Editing a minibinder against an SGNH esterase domain

The target was an SGNH hydrolase-type esterase domain-containing protein from Eurotiales: MLDNEVEAQPGHTIDQVKAAAQNSIHYRPNLVLINAGTNDCRRQIDIPHAGDRMRSLIEMLLNAEGMERTTIILSTLIPSTEFSTALHRPEVNDQYRTLVRQMQREGVHIVLADMDPDVPSNASNQLSFPGDYTTHGVTDDTHPNEQGYRKMAHVWHKAVIDVSDRGFLQ

The starting binder had 81 residues: QKTSAERLEELEDNPEELIKEALADDPDNDAILFFVKAERLPPDDDATEEDEGKSPFLITIRSVYSGEELSVKVYLKAAEQ

This is the structural model for those sequences.
Amino acid sequence: MLDNEVEAQPGHTIDQVKAAAQNSIHYRPNLVLINAGTNDCRRQIDIPHAGDRMRSLIEMLLNAEGMERTTIILSTLIPSTEFSTALHRPEVNDQYRTLVRQMQREGVHIVLADMDPDVPSNASNQLSFPGDYTTHGVTDDTHPNEQGYRKMAHVWHKAVIDVSDRGFLQ
Amino acid sequence: QKTSAERLEELEDNPEELIKEALADDPDNDAILFFVKAERLPPDDDATEEDEGKSPFLITIRSVYSGEELSVKVYLKAAEQ
Repeated sequence: MLDNEVEAQPGHTIDQVKAAAQNSIHYRPNLVLINAGTNDCRRQIDIPHAGDRMRSLIEMLLNAEGMERTTIILSTLIPSTEFSTALHRPEVNDQYRTLVRQMQREGVHIVLADMDPDVPSNASNQLSFPGDYTTHGVTDDTHPNEQGYRKMAHVWHKAVIDVSDRGFLQ
Repeated sequence: QKTSAERLEELEDNPEELIKEALADDPDNDAILFFVKAERLPPDDDATEEDEGKSPFLITIRSVYSGEELSVKVYLKAAEQ
């Protein structure tokens, strides 16, 4: 038998994403796209300070040699019906919106990719349950299907255009 | 392995499709970290009227988790000097 499957580790938390970024930083990107924090919500990791952990990740990127003018696109967390994620996602998204505004005032080249369908201005591009999370009649509580990923890609693409319109790309 | 010409042909299809392909590459897409190089290209004759006043950029997206790189040409406003 039969339980030959190893339980997967939880997905990457904000701090794990920071560690992965450190391991690859010598790639020297000039633009970084980040969606992280769903797993912090699922695991209930210090939710009131998720924005502080995200700030620490972004500062690590911007402090790397040659990356002080790197542009950051920070995504809000996508919908989930997993209980802890659904409960905590709104607070993390509010922290990220505040963080982006704060870092913009500090002169950081940063924009928000707001994928949160609870914001009315996002209505035309929203991920929606169950259709965007269902594959072959099975609905995932957290991971979009290909249709959902196309909606996310649309939001990311609009954020790249926003970065361009702000004069952040050289 | 694909040649540079084959990658350029794929690049002209759709920047949203490129981003979608990058997202779908990781089956556990719980966290996304894309390292991107947005490189300004020389002016070309391929721009349409909709892209007037924009510069061509090569956008190369690397997923930090998978290591796969995908590229697309996109017309964007460049920073003024």

Let's look at the site. The binder's first strand paired with target residues Asn30 to Asn35, its first helix lay against the target helix bearing Tyr149 and His157, and its tail reached the target's Leu169 and Gln170. Nothing was measured in a lab: structures and outcomes alike were computed. Each mutant was made from, and compared with, the best design so far, the baseline.

We begin with Ala5→Ser, Glu12→Leu, Glu16→Gln and Glu17→Arg, which moved predicted binding upward. On the binder's helix, Glu12 had lacked a steady partner, whereas Leu12 settled against the target's Ala153, Trp156 and His157, a plausible home for a hydrophobic side chain. Position 16 left target His154 and His157 for Tyr149, and position 17 switched its salt bridge from target Arg150 to Glu146. No edit could claim sole credit, and all four entered the baseline.

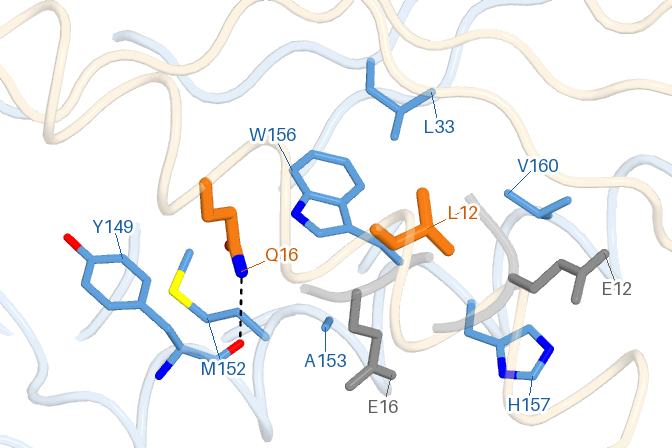
Glu16→Gln and Glu12→Leu near target Tyr149, Trp156 and His157, with the old binder laid onto the new pose, old side chains gray, new ones orange and target residues blue. Only one of the repeated predictions is pictured each time, with dashes for its possible hydrogen bonds; only those that persist from model to model count as bonds in the text.

Ile32→Ala, Leu33→Arg, Leu76→Val and Ala78→His seemed to hurt badly in the prediction. The binder's strand lost its backbone hydrogen bond to target Asn35 and its contact with Trp156. Arg33 also brought a charge to where leucine had met the target's nonpolar Val17 and Ala21, probably a poor match. The baseline stood.

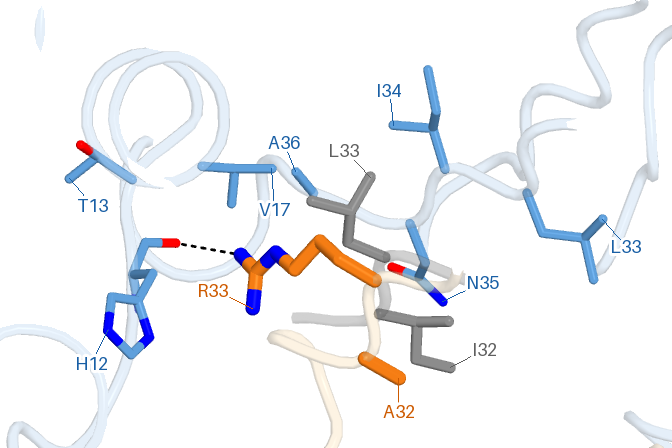
Leu33→Arg and Ile32→Ala beside target His12, Val17 and Asn35.

Ser5→Met, Glu9→Ile, Gln16→Glu and Asp26→Thr weakened predicted binding and were dropped. The binder's Glu9 had hydrogen-bonded to target His154 and His157. Isoleucine still touched both, but its side chain cannot make such bonds, which may explain the decline.

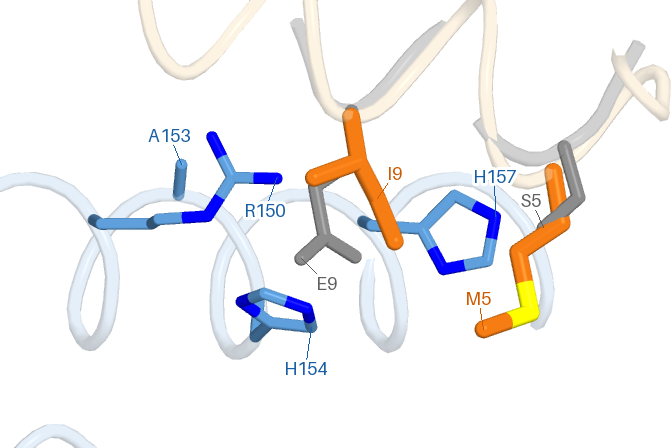
Glu9→Ile and Ser5→Met beside target His154 and His157.

With Ser5→Thr, Asp26→Glu, Leu33→Phe and Leu76→Ile, the predicted direction was sharply downward. Phe33 reached beyond target Val17 and Ala21 to Leu57 and Leu61, among others, yet binder Ile32 lost target Trp156, and Ile76 only grazed target Ser164 and Leu169. Perhaps the larger ring unsettled the strand. Nothing was kept.

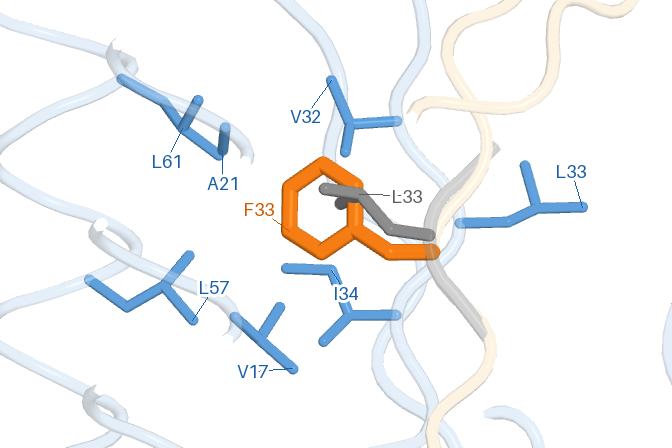
Leu33→Phe among target Val17, Ala21, Leu57 and Leu61.

Next, Glu9→Gln, Leu12→Pro, Arg17→Lys and Glu69→Ala appeared to do great harm to modelled binding. The edited positions lost their hydrogen bonds to target His154, His157 and Tyr27, and the salt bridge to Glu146. Proline gave up most of leucine's contacts and, lacking a backbone amide hydrogen, may have distorted the binder's helix. This mutant was discarded.

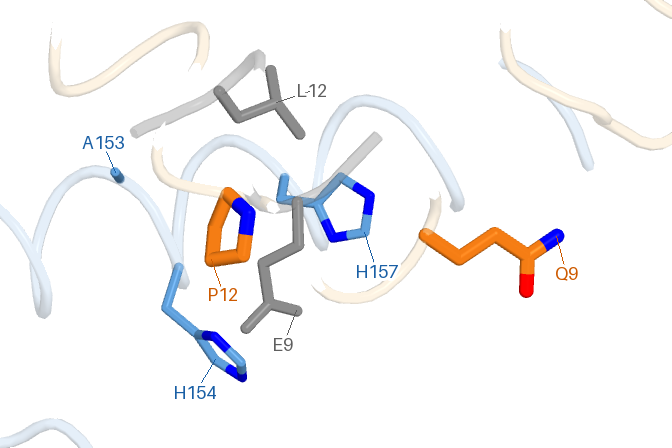
Glu9→Gln and Leu12→Pro near target Ala153, His154 and His157, with the old binder laid onto the new pose.

Lys20→Trp, Asp28→Ile, Ile32→Thr and Lys37→Met greatly weakened predicted binding, leaving the baseline in place. Lys20 had rested against target Tyr149, but tryptophan found no steady partner. Thr32 kept the strand pairing but lost target Trp156, and Met37 could not replace lysine's hydrogen bond to the backbone of target Tyr27. Any of these could have contributed.

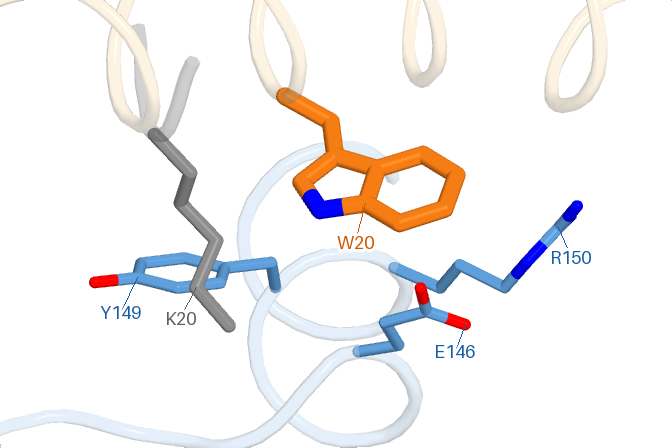
Lys20→Trp near target Glu146, Tyr149 and Arg150, with the old binder laid onto the new pose.

For Arg17→Glu and Arg40→Ala, computed binding went down, and neither was retained. Reversing the charge at position 17 removed the salt bridge to target Glu146, while shortening residue 40 removed a hydrogen bond to the backbone of target Gln170. Either loss might have been responsible.

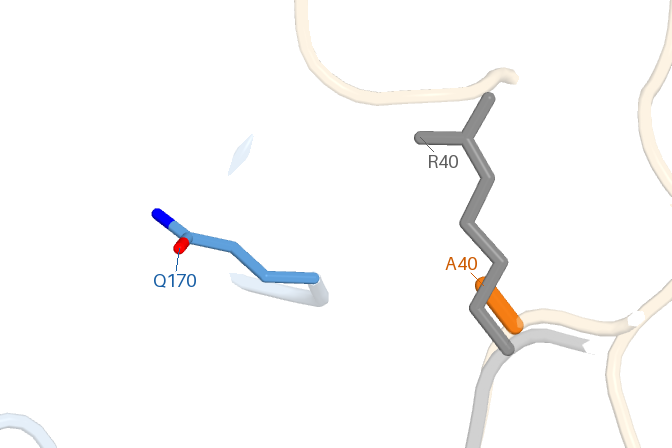
Arg40→Ala beside target Gln170.

Asp30→Ser and Ala31→Asn seemed to do essentially nothing to predicted binding. In this binder loop, position 30 traded a hydrogen bond to target Asn39 for one to Thr38, and Asn31 bonded to the backbone of target His12, a residue alanine had only brushed. One polar arrangement was apparently as good as another, and the baseline stayed.

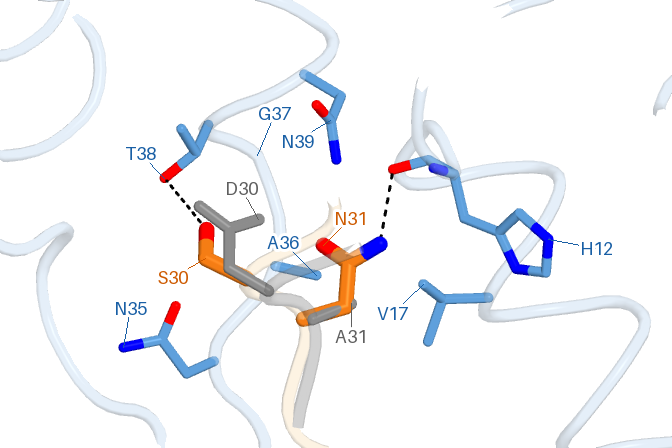
Asp30→Ser and Ala31→Asn near target His12, Thr38 and Asn39.

Glu9→Asp, Asp26→Glu, Arg40→Pro and Val64→Leu reduced expected binding and were set aside. The shorter Asp9 held target His157 but lost His154 and Ala153, Pro40 forfeited the hydrogen bond to target Gln170, and Leu64 exchanged target Ser24 for Ala21. The missing hydrogen bonds were a plausible cause.

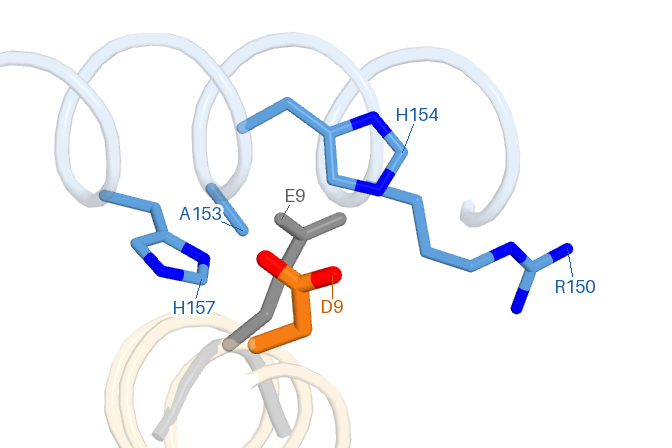
Glu9→Asp beside target Ala153, His154 and His157.

With Arg7→Lys, Ile19→Asp, Thr48→Ser and Tyr65→Asp, predicted binding moved in neither direction. Only position 65 had steady contacts, and it gave up target His12 and Ala20 to sit near the like-charged Glu7. The contacts did not explain why this cost so little. The baseline was unchanged.

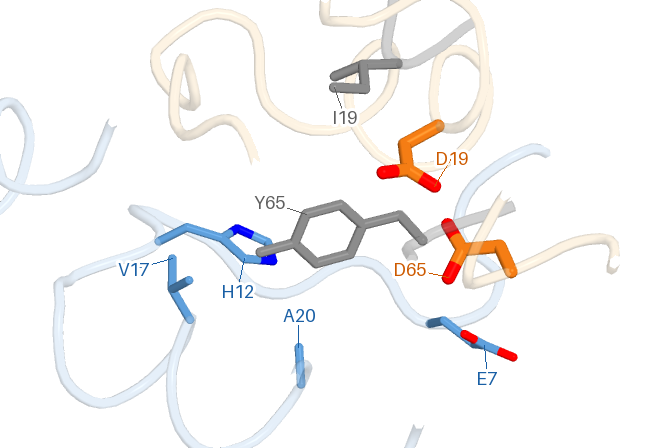
Tyr65→Asp and Ile19→Asp, with target Glu7, His12 and Ala20.

Arg7→Lys and Asp13→Tyr seemed to help predicted binding, and both were carried forward. Position 7 remained out of steady contact. Asp13 had touched target Ala153, whereas Tyr13 lay against target Tyr149 and Arg150 and hydrogen-bonded to Glu146. A ring with a polar tip suits such a mixed surface, making it the likelier contributor, though it was never tested alone. Binder Glu10 also gained a salt bridge to target Arg150.

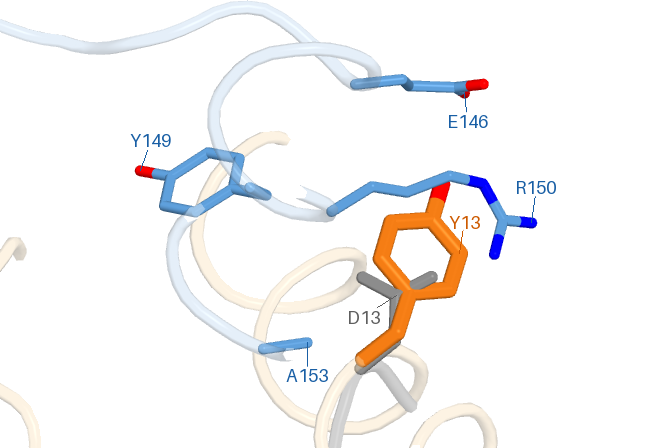
Asp13→Tyr beside target Glu146, Tyr149 and Arg150.

Pro15→Ile, Ile19→Asp, Tyr65→Leu and Lys77→Arg improved predicted binding and became the new baseline. The direct contacts explained little: Ile15 and Asp19 had no steady partners, Leu65 touched target His12 without tyrosine's hydrogen bond, and Arg77 preserved lysine's bonds to target Ser164 and Asp165. Removing a proline may have steadied the binder's helix, whose Ser5 now hydrogen-bonded to target His157.

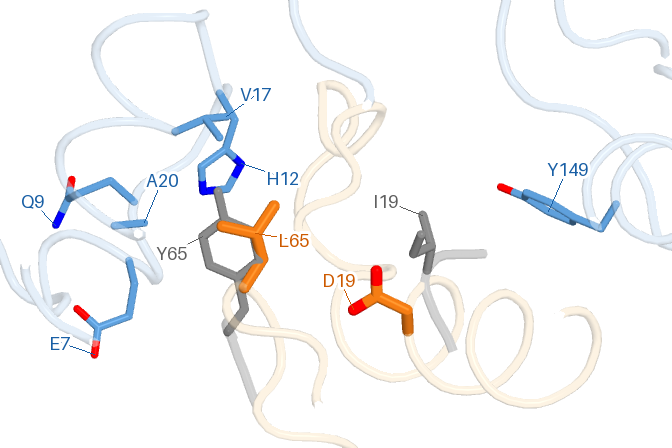
Tyr65→Leu and Ile19→Asp, with target His12, Ala20 and Tyr149.

For Asn29→Asp and Ala47→Val, the prediction stayed level, so neither was adopted. Asn29 had only skimmed target His143, while Asp29 hydrogen-bonded to target His12. Neighbouring binder Asp30 swapped its bond from target Asn39 to Thr38, and position 47 stayed uninvolved. Polar bonds in a loop may simply have replaced bonds to water.

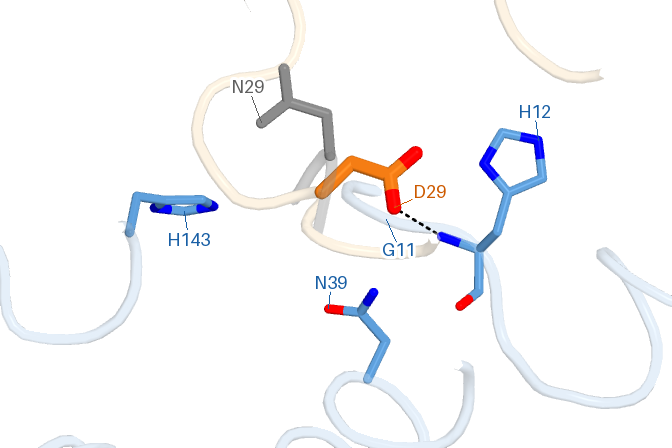
Asn29→Asp among target Gly11, His12 and His143.

Glu9→Asp, Pro27→Glu, Asn29→Asp and Thr48→Asp appeared to make no real difference to computed binding. This time Asp9 kept hydrogen bonds to both target His154 and His157, perhaps why it was tolerated despite losing glutamate's packing. Asp29 again engaged target His12, and the other two new residues had no steady contacts. The baseline held.

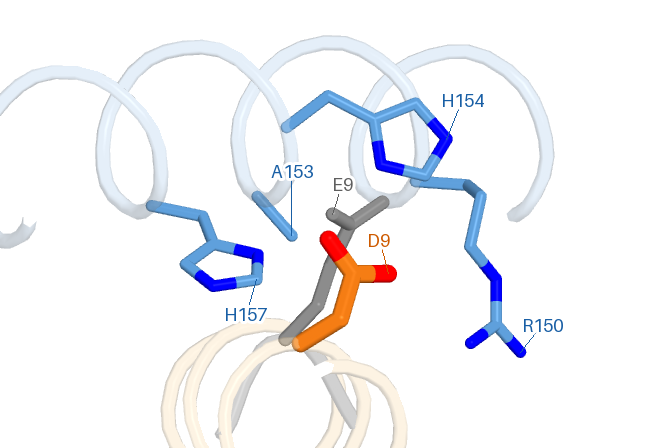
Glu9→Asp near target Arg150, His154 and His157.

Glu9→His, Phe34→Ile, Phe35→Arg and Ala78→Asn weakened predicted binding severely and were rejected. Ile34 preserved the backbone pairing with target Leu33. Arg35, however, lost phenylalanine's contacts with target Ala21, Ile25, Val32 and Leu61, a hydrophobic pocket presumably ill suited to a charge. His9 also lacked glutamate's hydrogen bonds to the target histidines, so the blame may have been shared.

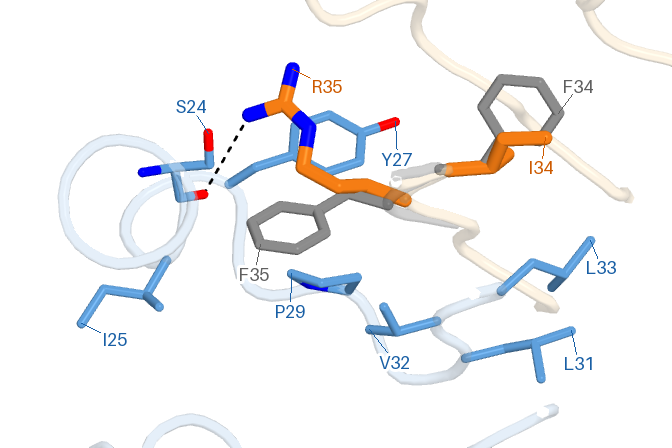
Phe35→Arg and Phe34→Ile beside target Ser24, Ile25, Tyr27 and Leu33.

The best design overall was therefore the mutant that added Ile15, Asp19, Leu65 and Arg77 to the previously retained Ser5, Lys7, Leu12, Tyr13, Gln16 and Arg17. It was predicted to bind far better than the start, with a confidently modelled interface.

Here is its sequence: QKTSSEKLEELLYNIQRLDKEALADDPDNDAILFFVKAERLPPDDDATEEDEGKSPFLITIRSVLSGEELSVKVYLRAAEQ

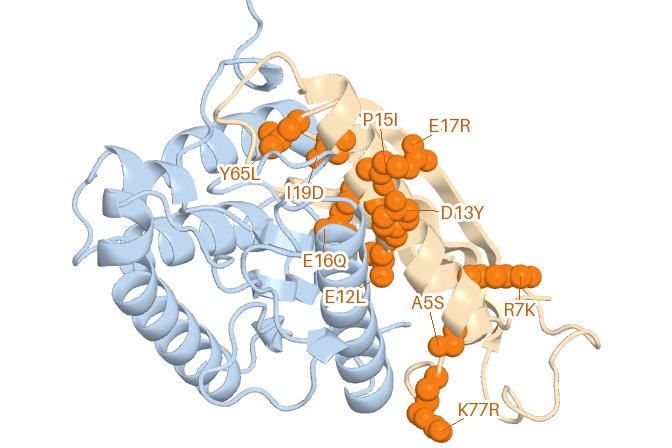
The final complex, with the target pale blue, the binder pale orange and side chains that differ from the start as orange spheres.

So what did this target want? The predictions favored a binder strand paired through the backbone at positions 32, 34 and 36, with hydrophobic side chains of fitting size: isoleucine at 32, leucine at 33 and phenylalanine in the pocket at 35. On the binder's helix, they favored an acid at 9 reaching target His154 and His157, leucine at 12 against target Trp156, and tyrosine at 13 beside target Glu146 and Tyr149. Long basic side chains at binder positions 37, 40 and 77 supplied polar links to target Tyr27, Gln170 and Asp165, respectively.

Extra hydrogen bonds from binder positions 29 to 31 brought no predicted gain. Bearing in mind that edits always came in groups, the predictions argued against arginine at 33 or 35, a bulky ring at 33, a smaller residue at 32, proline at 12, and giving up the acid at 9 or the arginine at 40.